# A nanobody against an Actinoplanes DUF2795 protein

The target was a DUF2795 domain-containing protein from Actinoplanes, and the sequence used may represent one domain of it.

Target sequence: MNFGDMSFHGGIQNFGGQNTNTQNNYAAPGDQVRGLLTAIRDEHPDPSYADREIAAIRGEIADGTPEARGHVQSRLRQLAASAGSTRTVVEAAAAIGAIVAGHWPL

Starting nanobody (VHH) sequence: EVQLVESGGGLVQPGGSLRLSCVGSGRSFRLYEMGWYRQAPGQEPEFLARISIGGSTNYADSVKGRFTISRDLAKSTVYLQMDYLKPEDTAVYYCNAKSVARGREAWGQGTQVTVSS

Modelled complex:
């Protein structure tokens, strides 16, 4: 039972009506990926391994080719697989994977 | 999955300051983009400030230079420092959390800020 999936707090689930005044409520995909990689670096149980993989991921992101996207996805799977029980790393890797699937090149 | 509780609202004189807090519960707080909005009676909700997962900030023009968003990841808390408050800042202030990985948004219950002589 996931109580939080549909929960409502404070009387507002969505602001009603049209969002005519402010549409820039979300960070750019590149900023999101940077933050997620930092979360992986900070929490991965193998810091040296995580540092090397993250550096490689940053290089592939800079390359920006379709092949580089595939390399990023592969490295993210490896980071998640090596995360042991560290949910933050697994979740961050999955989030990056989703972002680069929809927004490539970054 | 994240639940948000705002605090720090109250009555303040024009020119005064308040600091709002929004404490998040739930795991992986650092994986959420956090923001502040406000709504006065009879008005559309207004975006105020956002802090990205990576720490980058963005502000609405109406509050730029007066309001500052920040966070303390160890405390799972995001803040809004509000300086040089004006009667026009009177509203209910809401904290918002967005997760790209889960496609989810969460809102706090809001905290009232009243700027009046």
């Amino acid at each position: 039972m996931n109580f939080g999936d549909m929960s409502f707090h404070g009387g507002i689930q969505n602001f009603g009506g049209q969002n005519t005044n402010t549409q820039n409520n979300y960070a750019a995909p590149g900023d999101q990926v940077r933050g997620l990689l930092t979360a992986i670096r900070d929490e991965h149980p193998d810091p040296s391994y995580a540092d090397r993989e993250i550096a490689a991921i940053r290089g592939e992101i800079a390359d920006g080719t379709p092949e580089a996207r595939g390399h990023v996805q592969s490295r993210l799977r490896q980071l998640a697989a090596s995360a042991g029980s560290t949910r933050t790393v697994v979740e961050a890797a999955a989030a990056i994977g989703a972002i680069v699937a929809g927004h490539w090149p970054l | 999955e994240v639940q948000l509780v705002e605090s720090g609202g109250g009555l303040v004189q024009p020119g005064g300051s308040l600091r709002l807090s929004c404490v998040g519960s739930g795991r992986s707080f650092r994986l959420y983009e956090m923001g502040w909005y406000r709504q006065a009676p009879g008005q559309e909700p207004e975006f105020l400030a956002r802090i990205s997962i990576g720490g980058s900030t963005n502000y609405a023009d109406s509050v730029k230079g007066r309001f500052t968003i920040s966070r303390d990841l160890a405390k799972s808390t995001v803040y809004l420092q509000m300086d040089y408050l004006k009667p026009e800042d009177t509203a209910v202030y809401y904290c918002n959390a967005k997760s790209v990985a889960r496609g989810r948004e969460a809102w706090g219950q809001g905290t009232q800020v009243t700027v009046s002589s």

Residues are numbered sequentially along each chain, without an antibody numbering scheme. The site on the target combined a helical surface, spanning Asp31 to Glu43 and Arg87 to Ile99, with a loop region that included Phe15, Asn25, Tyr26 and Ala27. All structures and binding outcomes described here were computed, and none was measured.

## CDR1 and CDR2 against the helices

Trial 1 applied Leu31Phe/Ile53Val/Arg104Val to the starting design, the first incumbent. Binder Leu31 had rested against target Thr88, Glu91 and Ala92, and Ile53 against Gly35 and Leu36, while Arg104 had no consistent partner. What the edits produced was far weaker predicted binding. The variant could not be placed reliably on the target, and the loss could not be assigned to any one edit.

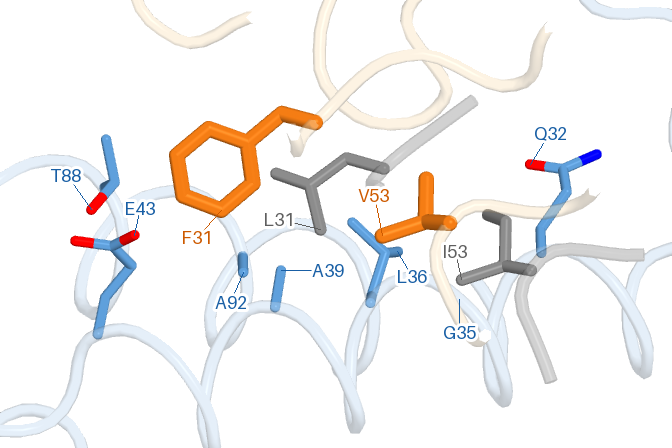
Leu31Phe and Ile53Val are shown near target Gly35, Leu36, Thr88 and Ala92, with old side chains gray, new ones orange and target residues blue. Only one of the repeated predictions is pictured each time, with dashes for its possible hydrogen bonds; a bond that most other predictions lack is treated as absent in the text.

Trial 2 made the single edit Leu31Met, replacing the leucine that lay against target Thr88, Glu91 and Ala92. What this did was reduce predicted binding, so the incumbent stayed. No dependable binding geometry emerged. Methionine is also hydrophobic, but longer and more flexible, which suggested that shape mattered here as well as nonpolar character.

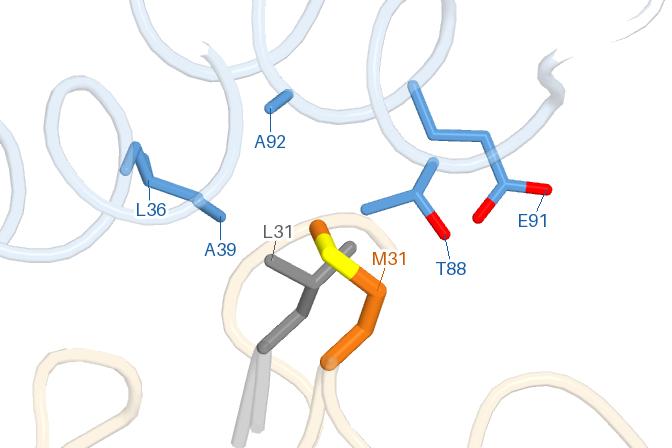
Leu31Met is shown among target Leu36, Thr88, Glu91 and Ala92.

Trial 3 introduced Gly54Ser in CDR2, where the glycine had only grazed target Gly35. Our model estimated that the edit boosted binding, and the variant became the incumbent. Ser54 formed a hydrogen bond to target Asp31, and the nanobody shifted so that its Ser52 and Ser56 bonded to Asp31 too. A carboxylate readily accepts hydrogen bonds from hydroxyls, so this serine cluster probably explained the gain.

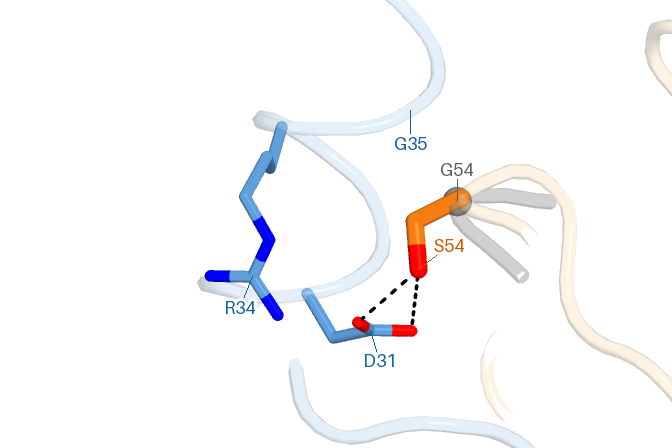
Gly54Ser is shown beside target Asp31, Arg34 and Gly35.

## The junction of loop and helix

Trial 4 combined Glu33Phe/Arg50Ser/Ile53Gln. Binder Glu33 had contacted target Tyr26 and hydrogen-bonded to the Ala27 backbone. Arg50 had lain along Asn25 to Ala27, bonding to the Asn25 backbone, and Ile53 had covered Gly35 and Leu36. With these edits applied, predicted binding went up, and all three were carried forward.

Phe33 spread over target Asn25, Tyr26, Ala27 and Gln32, while Ser50 hardly reached Asn25. Gln53 kept the isoleucine's contacts and added packing and a hydrogen bond with Gln32. The binder also moved, bringing its Leu31 onto target Leu36. Either the broader packing or the new bond could have helped.

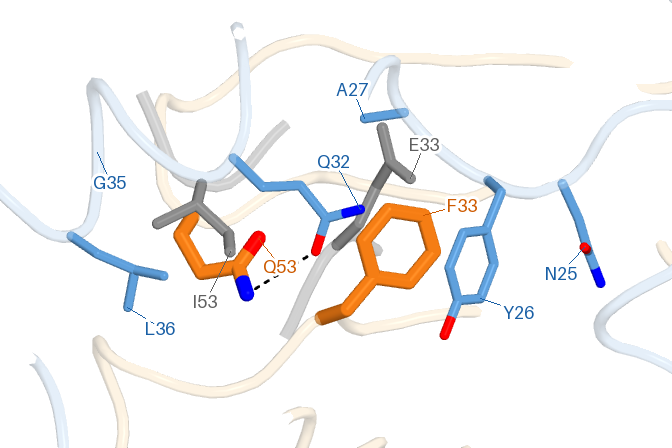
Glu33Phe and Ile53Gln are shown with target Asn25, Tyr26, Ala27, Gln32 and Leu36.

Trial 5 tested Gln53Ser, shortening the side chain that bonded to target Gln32 and lay over Gly35 and Leu36. What it produced was much weaker predicted binding, with no trustworthy placement on the target. Serine is polar too, but it probably lacked the reach to supply glutamine's bond and packing.

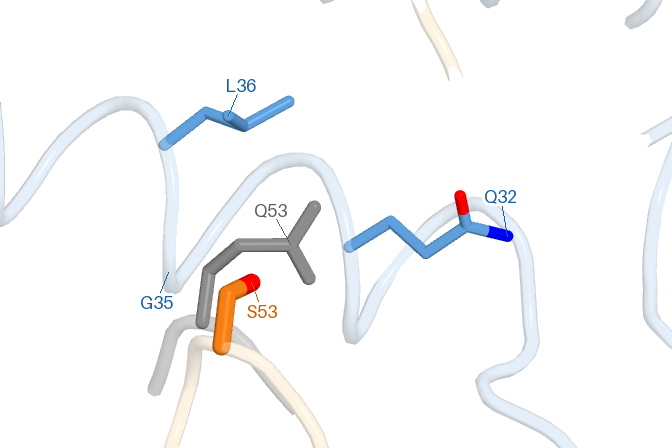
Gln53Ser is shown opposite target Gln32, Gly35 and Leu36.

Trial 6 made the edit Ser52Met at one of the binder serines bonded to target Asp31. What it did was sharply reduce predicted binding. Methionine lay against Ala27 and Asp31 without that hydrogen bond. In the shifted complex, binder Ser54 also lost its bond to Asp31, and binder Phe47 lost contact with Asn25. The added bulk seemed to disrupt the polar cluster.

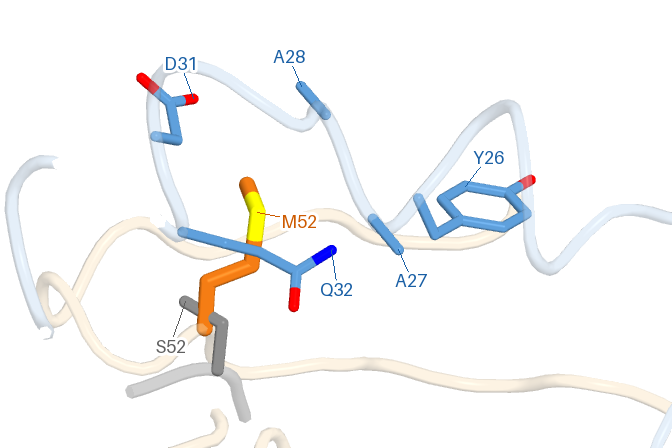
Ser52Met is shown near target Ala27, Asp31 and Gln32.

## CDR3 and the far end of CDR2

Trial 7 paired Asn58Thr/Ala101Ile. Binder Asn58 had brushed target Asn24 and Asn25, and Ala101 had sat on Ala94 and Ala95. Our model estimated that binding was about the same, and the edits were not kept. Thr58 had no stable contact, while Ile101 met the same alanines. A shift brought binder Tyr37 and Lys98 against target Thr22, without evident net benefit. Position 101 appeared to have room for a larger side chain.

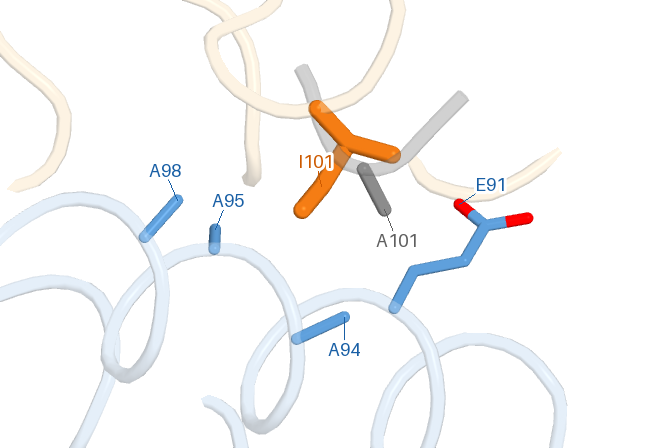
Ala101Ile is shown against target Glu91, Ala94, Ala95 and Ala98.

Trial 8 tested Tyr59Ala, at a binder residue with no persistent target contact. With the ring removed, predicted binding stayed roughly flat, and the incumbent kept its tyrosine. Although the binder moved, Ala59 found no partner either, consistent with a position outside the interface.

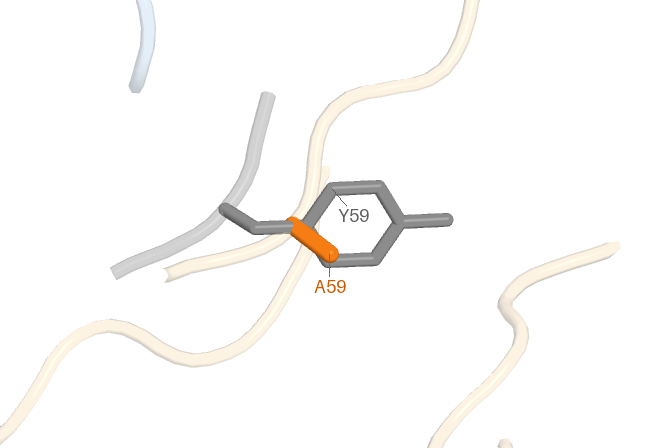
Tyr59Ala is shown with no target residue near enough to draw.

## The helical face and the CDR2 edge

Trial 9 combined Leu31Phe/Asn58Asp. Binder Leu31 now nestled among target Leu36, Thr88, Glu91 and Ala92, while Asn58 lightly touched Asn24 and Asn25. What the pair produced was far weaker predicted binding. No reliable complex emerged to distinguish crowding by the ring from an effect of the new negative charge.

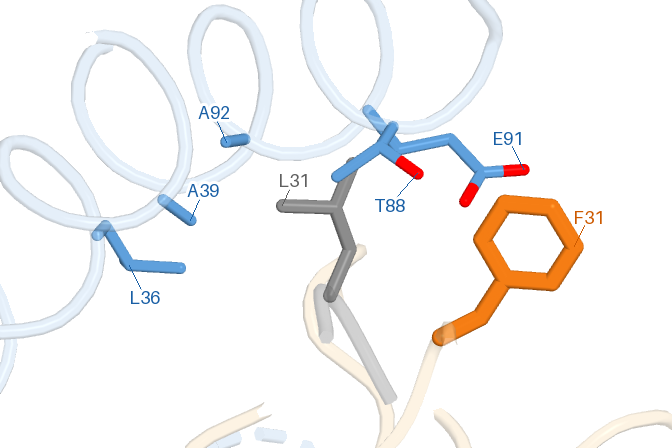
Leu31Phe is shown among target Leu36, Ala39, Thr88 and Ala92.

Trial 10 applied Gln53Phe/Asn58Asp, changing the glutamine that engaged target Gln32, Gly35 and Leu36 and the asparagine at the edge of Asn24 and Asn25. What these edits did was greatly reduce predicted binding, leaving the binder's placement uncertain. Phenylalanine could not supply glutamine's hydrogen bond, though Asp58 may also have contributed.

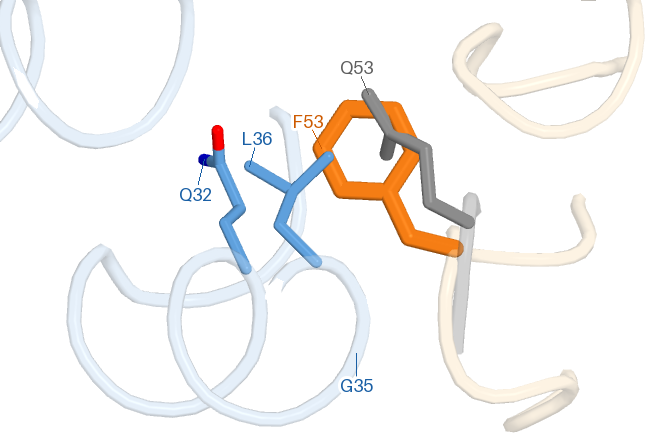
Gln53Phe is shown beside target Gln32, Gly35 and Leu36.

Trial 11 tested Leu31Ile/Asn58Leu. Binder Leu31 had bridged target Leu36 and the helix bearing Thr88, Glu91 and Ala92, while Asn58 had skimmed Asn24 and Asn25. Our model estimated that binding was greatly diminished, and it found no convincing arrangement. Isoleucine branches closer to the backbone and may have fitted poorly, but its effect was not separated from that of Leu58.

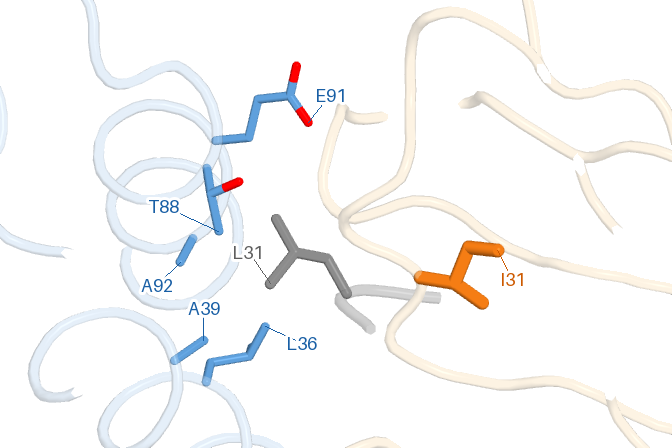
Leu31Ile is overlaid on the earlier design's pose, near target Leu36, Thr88, Glu91 and Ala92.

Trial 12 made Leu31Phe alone, in the same niche among target Leu36, Thr88, Glu91 and Ala92. With this edit applied, predicted binding fell steeply. The new contacts could not be established, but phenylalanine was sufficient for a large loss, probably because its rigid ring did not fit between the helices.

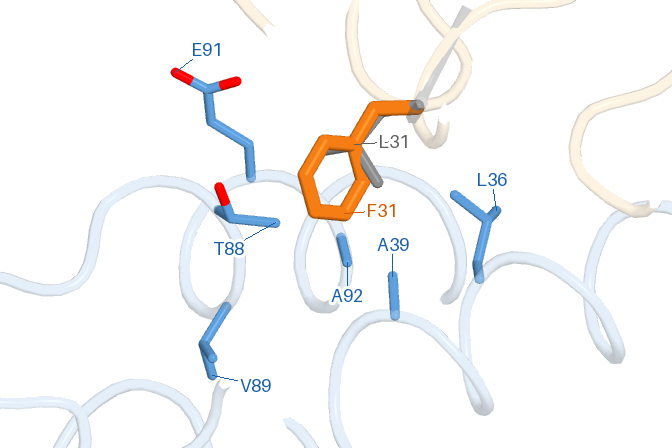
Leu31Phe is overlaid on the earlier design's pose, near target Leu36, Thr88, Val89 and Ala92.

## Around target Tyr26 and Arg87

Trial 13 combined Arg27Asp/Phe33Tyr/Glu105Arg. Binder Arg27 had lain against target Arg87 despite their like charges, Phe33 had covered Asn25 to Ala27 and Gln32, and Glu105 had no regular partner. What the edits produced was much weaker predicted binding.

In the shifted complex, Asp27 formed a salt bridge with target Arg87, Arg105 grazed Met6, and binder Trp107 gained contact with Phe3. Tyr33, however, retained only Tyr26. The lost packing may have outweighed the gains, though no edit was isolated. An attractive new charge pair did not guarantee a better design.

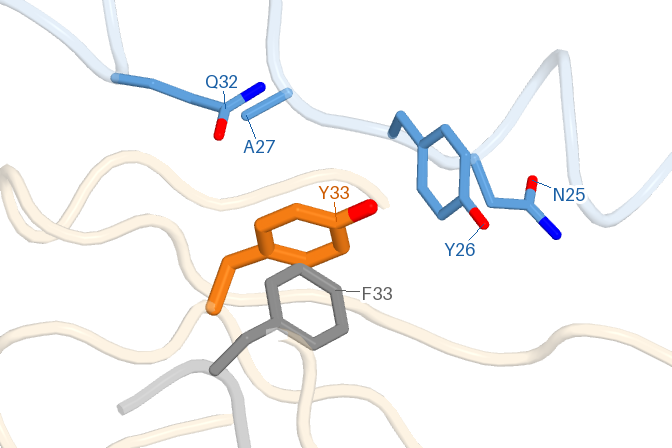
Phe33Tyr is shown with target Asn25, Tyr26, Ala27 and Gln32.

Trial 14 paired Phe33Leu/Ser50Ala, replacing the ring over target Asn25 to Ala27 and Gln32 and the serine that just reached Asn25. What the pair did was boost predicted binding, and this variant became the incumbent. The binder resettled with Leu33 on Tyr26 and Ala27, and Ala50 made no lasting contact. The sparser contacts did not explain the gain, although smaller side chains may have eased the fit against the loop.

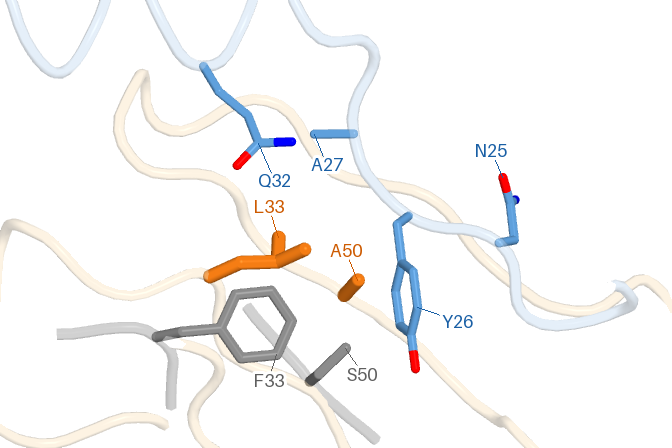
Phe33Leu/Ser50Ala is shown beside target Asn25, Tyr26, Ala27 and Gln32.

## The acidic patch and neighbouring helical surface

Trial 15 applied Arg30Asp/Leu31Glu/Gly103Lys. Binder Arg30 had formed salt bridges with target Asp42 and Glu43, Leu31 had occupied its niche beside Glu91, and Gly103 had no consistent contact. Our model estimated that binding was severely diminished, and it gave no reliable structure. Repulsion was a plausible cause, since both new carboxylates would have faced acidic target residues.

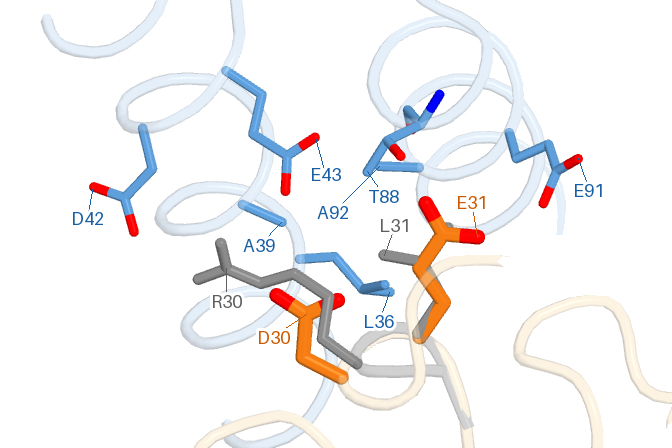
Arg30Asp and Leu31Glu are overlaid on the earlier design's pose, near target Leu36, Asp42, Glu43 and Glu91.

Trial 16 tested Arg30His alone, at the arginine that lay across target Ala39 and paired with Asp42 and Glu43. With histidine in place, predicted binding dropped sharply, and the binding geometry was unresolved. Shorter and mostly uncharged at neutral pH, histidine probably could not maintain the salt bridges.

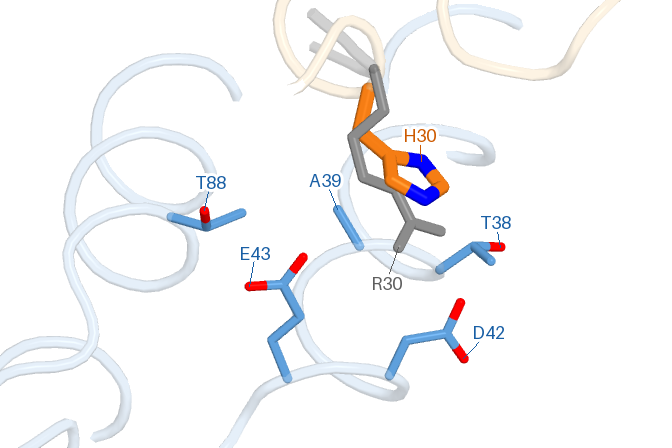
Arg30His is shown near target Ala39, Asp42 and Glu43.

Trial 17 introduced Leu31Tyr where the leucine met target Leu36, Thr88, Glu91 and Ala92. What it produced was far weaker predicted binding, without a credible bound arrangement. As with phenylalanine, an aromatic ring seemed ill matched to this space.

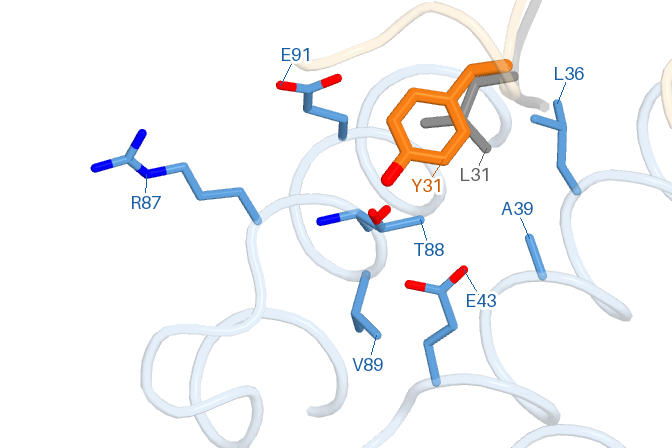
Leu31Tyr is overlaid on the earlier design's pose, near target Leu36, Ala39, Thr88 and Glu91.

Trial 18 made Gln53Phe alone, replacing the residue that bonded to target Gln32 and covered Gly35 and Leu36. What it did was strongly reduce predicted binding. Phe53 touched the same residues but lacked the hydrogen bond. As the binder moved, its Leu31 left target Leu36 and its Asn58 gained a bond to the Asn25 backbone. Taken with the serine result, this suggested that position 53 needed both reach and polarity.

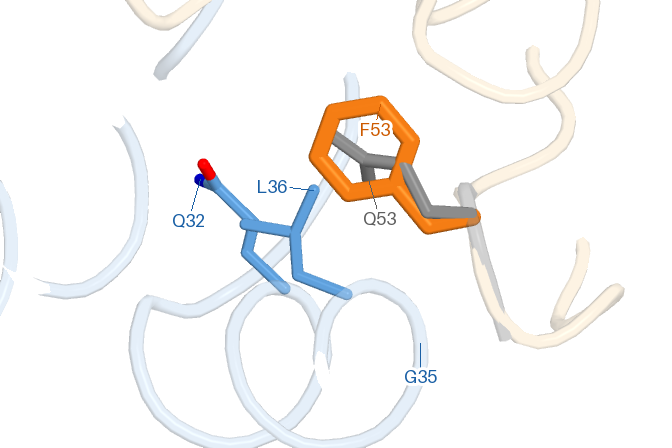
Gln53Phe is shown against target Gln32, Gly35 and Leu36.

Trial 19 combined Leu31Tyr/Leu33Phe. Binder Leu31 had sat among target Leu36, Thr88, Glu91 and Ala92, and Leu33 on Tyr26 and Ala27. Our model estimated that binding was greatly diminished, and it could not place the variant with confidence. Tyr31 was the likelier cause, having produced a large loss alone, whereas Phe33 had been part of an earlier incumbent.

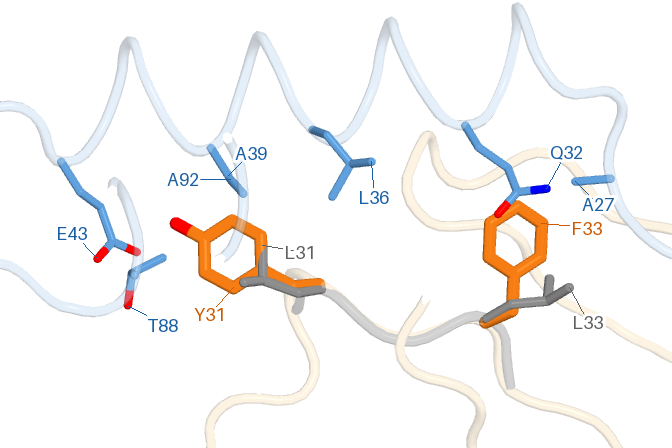
Leu31Tyr/Leu33Phe is overlaid on the earlier design's pose, near target Ala27, Gln32, Leu36 and Thr88.

## The whole interface

The best design came from trial 14 and differed from the start by Glu33Leu/Arg50Ala/Ile53Gln/Gly54Ser. It was predicted to bind far better than the starting nanobody, with a confidently modelled interface.

Final sequence: EVQLVESGGGLVQPGGSLRLSCVGSGRSFRLYLMGWYRQAPGQEPEFLAAISQSGSTNYADSVKGRFTISRDLAKSTVYLQMDYLKPEDTAVYYCNAKSVARGREAWGQGTQVTVSS

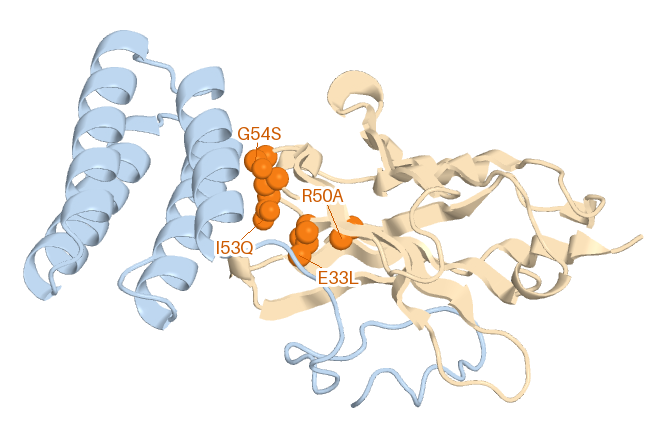
The final complex is shown with the target pale blue, the binder pale orange and the side chains that differ from the start as orange spheres.

On the helical face, the predictions favored a long, positive side chain at binder position 30, where arginine reached target Asp42 and Glu43. They also favored leucine at 31, between target Leu36 and Thr88, Glu91 and Ala92. In CDR2, they preferred small hydroxyl side chains at 52 and 54, which joined Ser56 around target Asp31, and glutamine at 53 to both pack and bond with Gln32. Against target Tyr26 and Ala27, leucine at 33 did best alongside alanine at 50, though these were only tested together.

Other modelled contacts were never tested by an edit. Binder Ser28 bonded to target Thr88 and Glu91, Arg102 paired with Glu91, and Tyr37 and Lys98 met Tyr26. Binder Val100 covered target Ile99, Tyr94 lay on Ile12, and Trp107 on Ile12 and Phe15.

The predictions argued against aromatics or methionine at binder position 31, loss of the positive charge at 30, bulk at 52, and a short or aromatic residue at 53. The edits tried at 59 and 101 were tolerated but brought no predicted gain.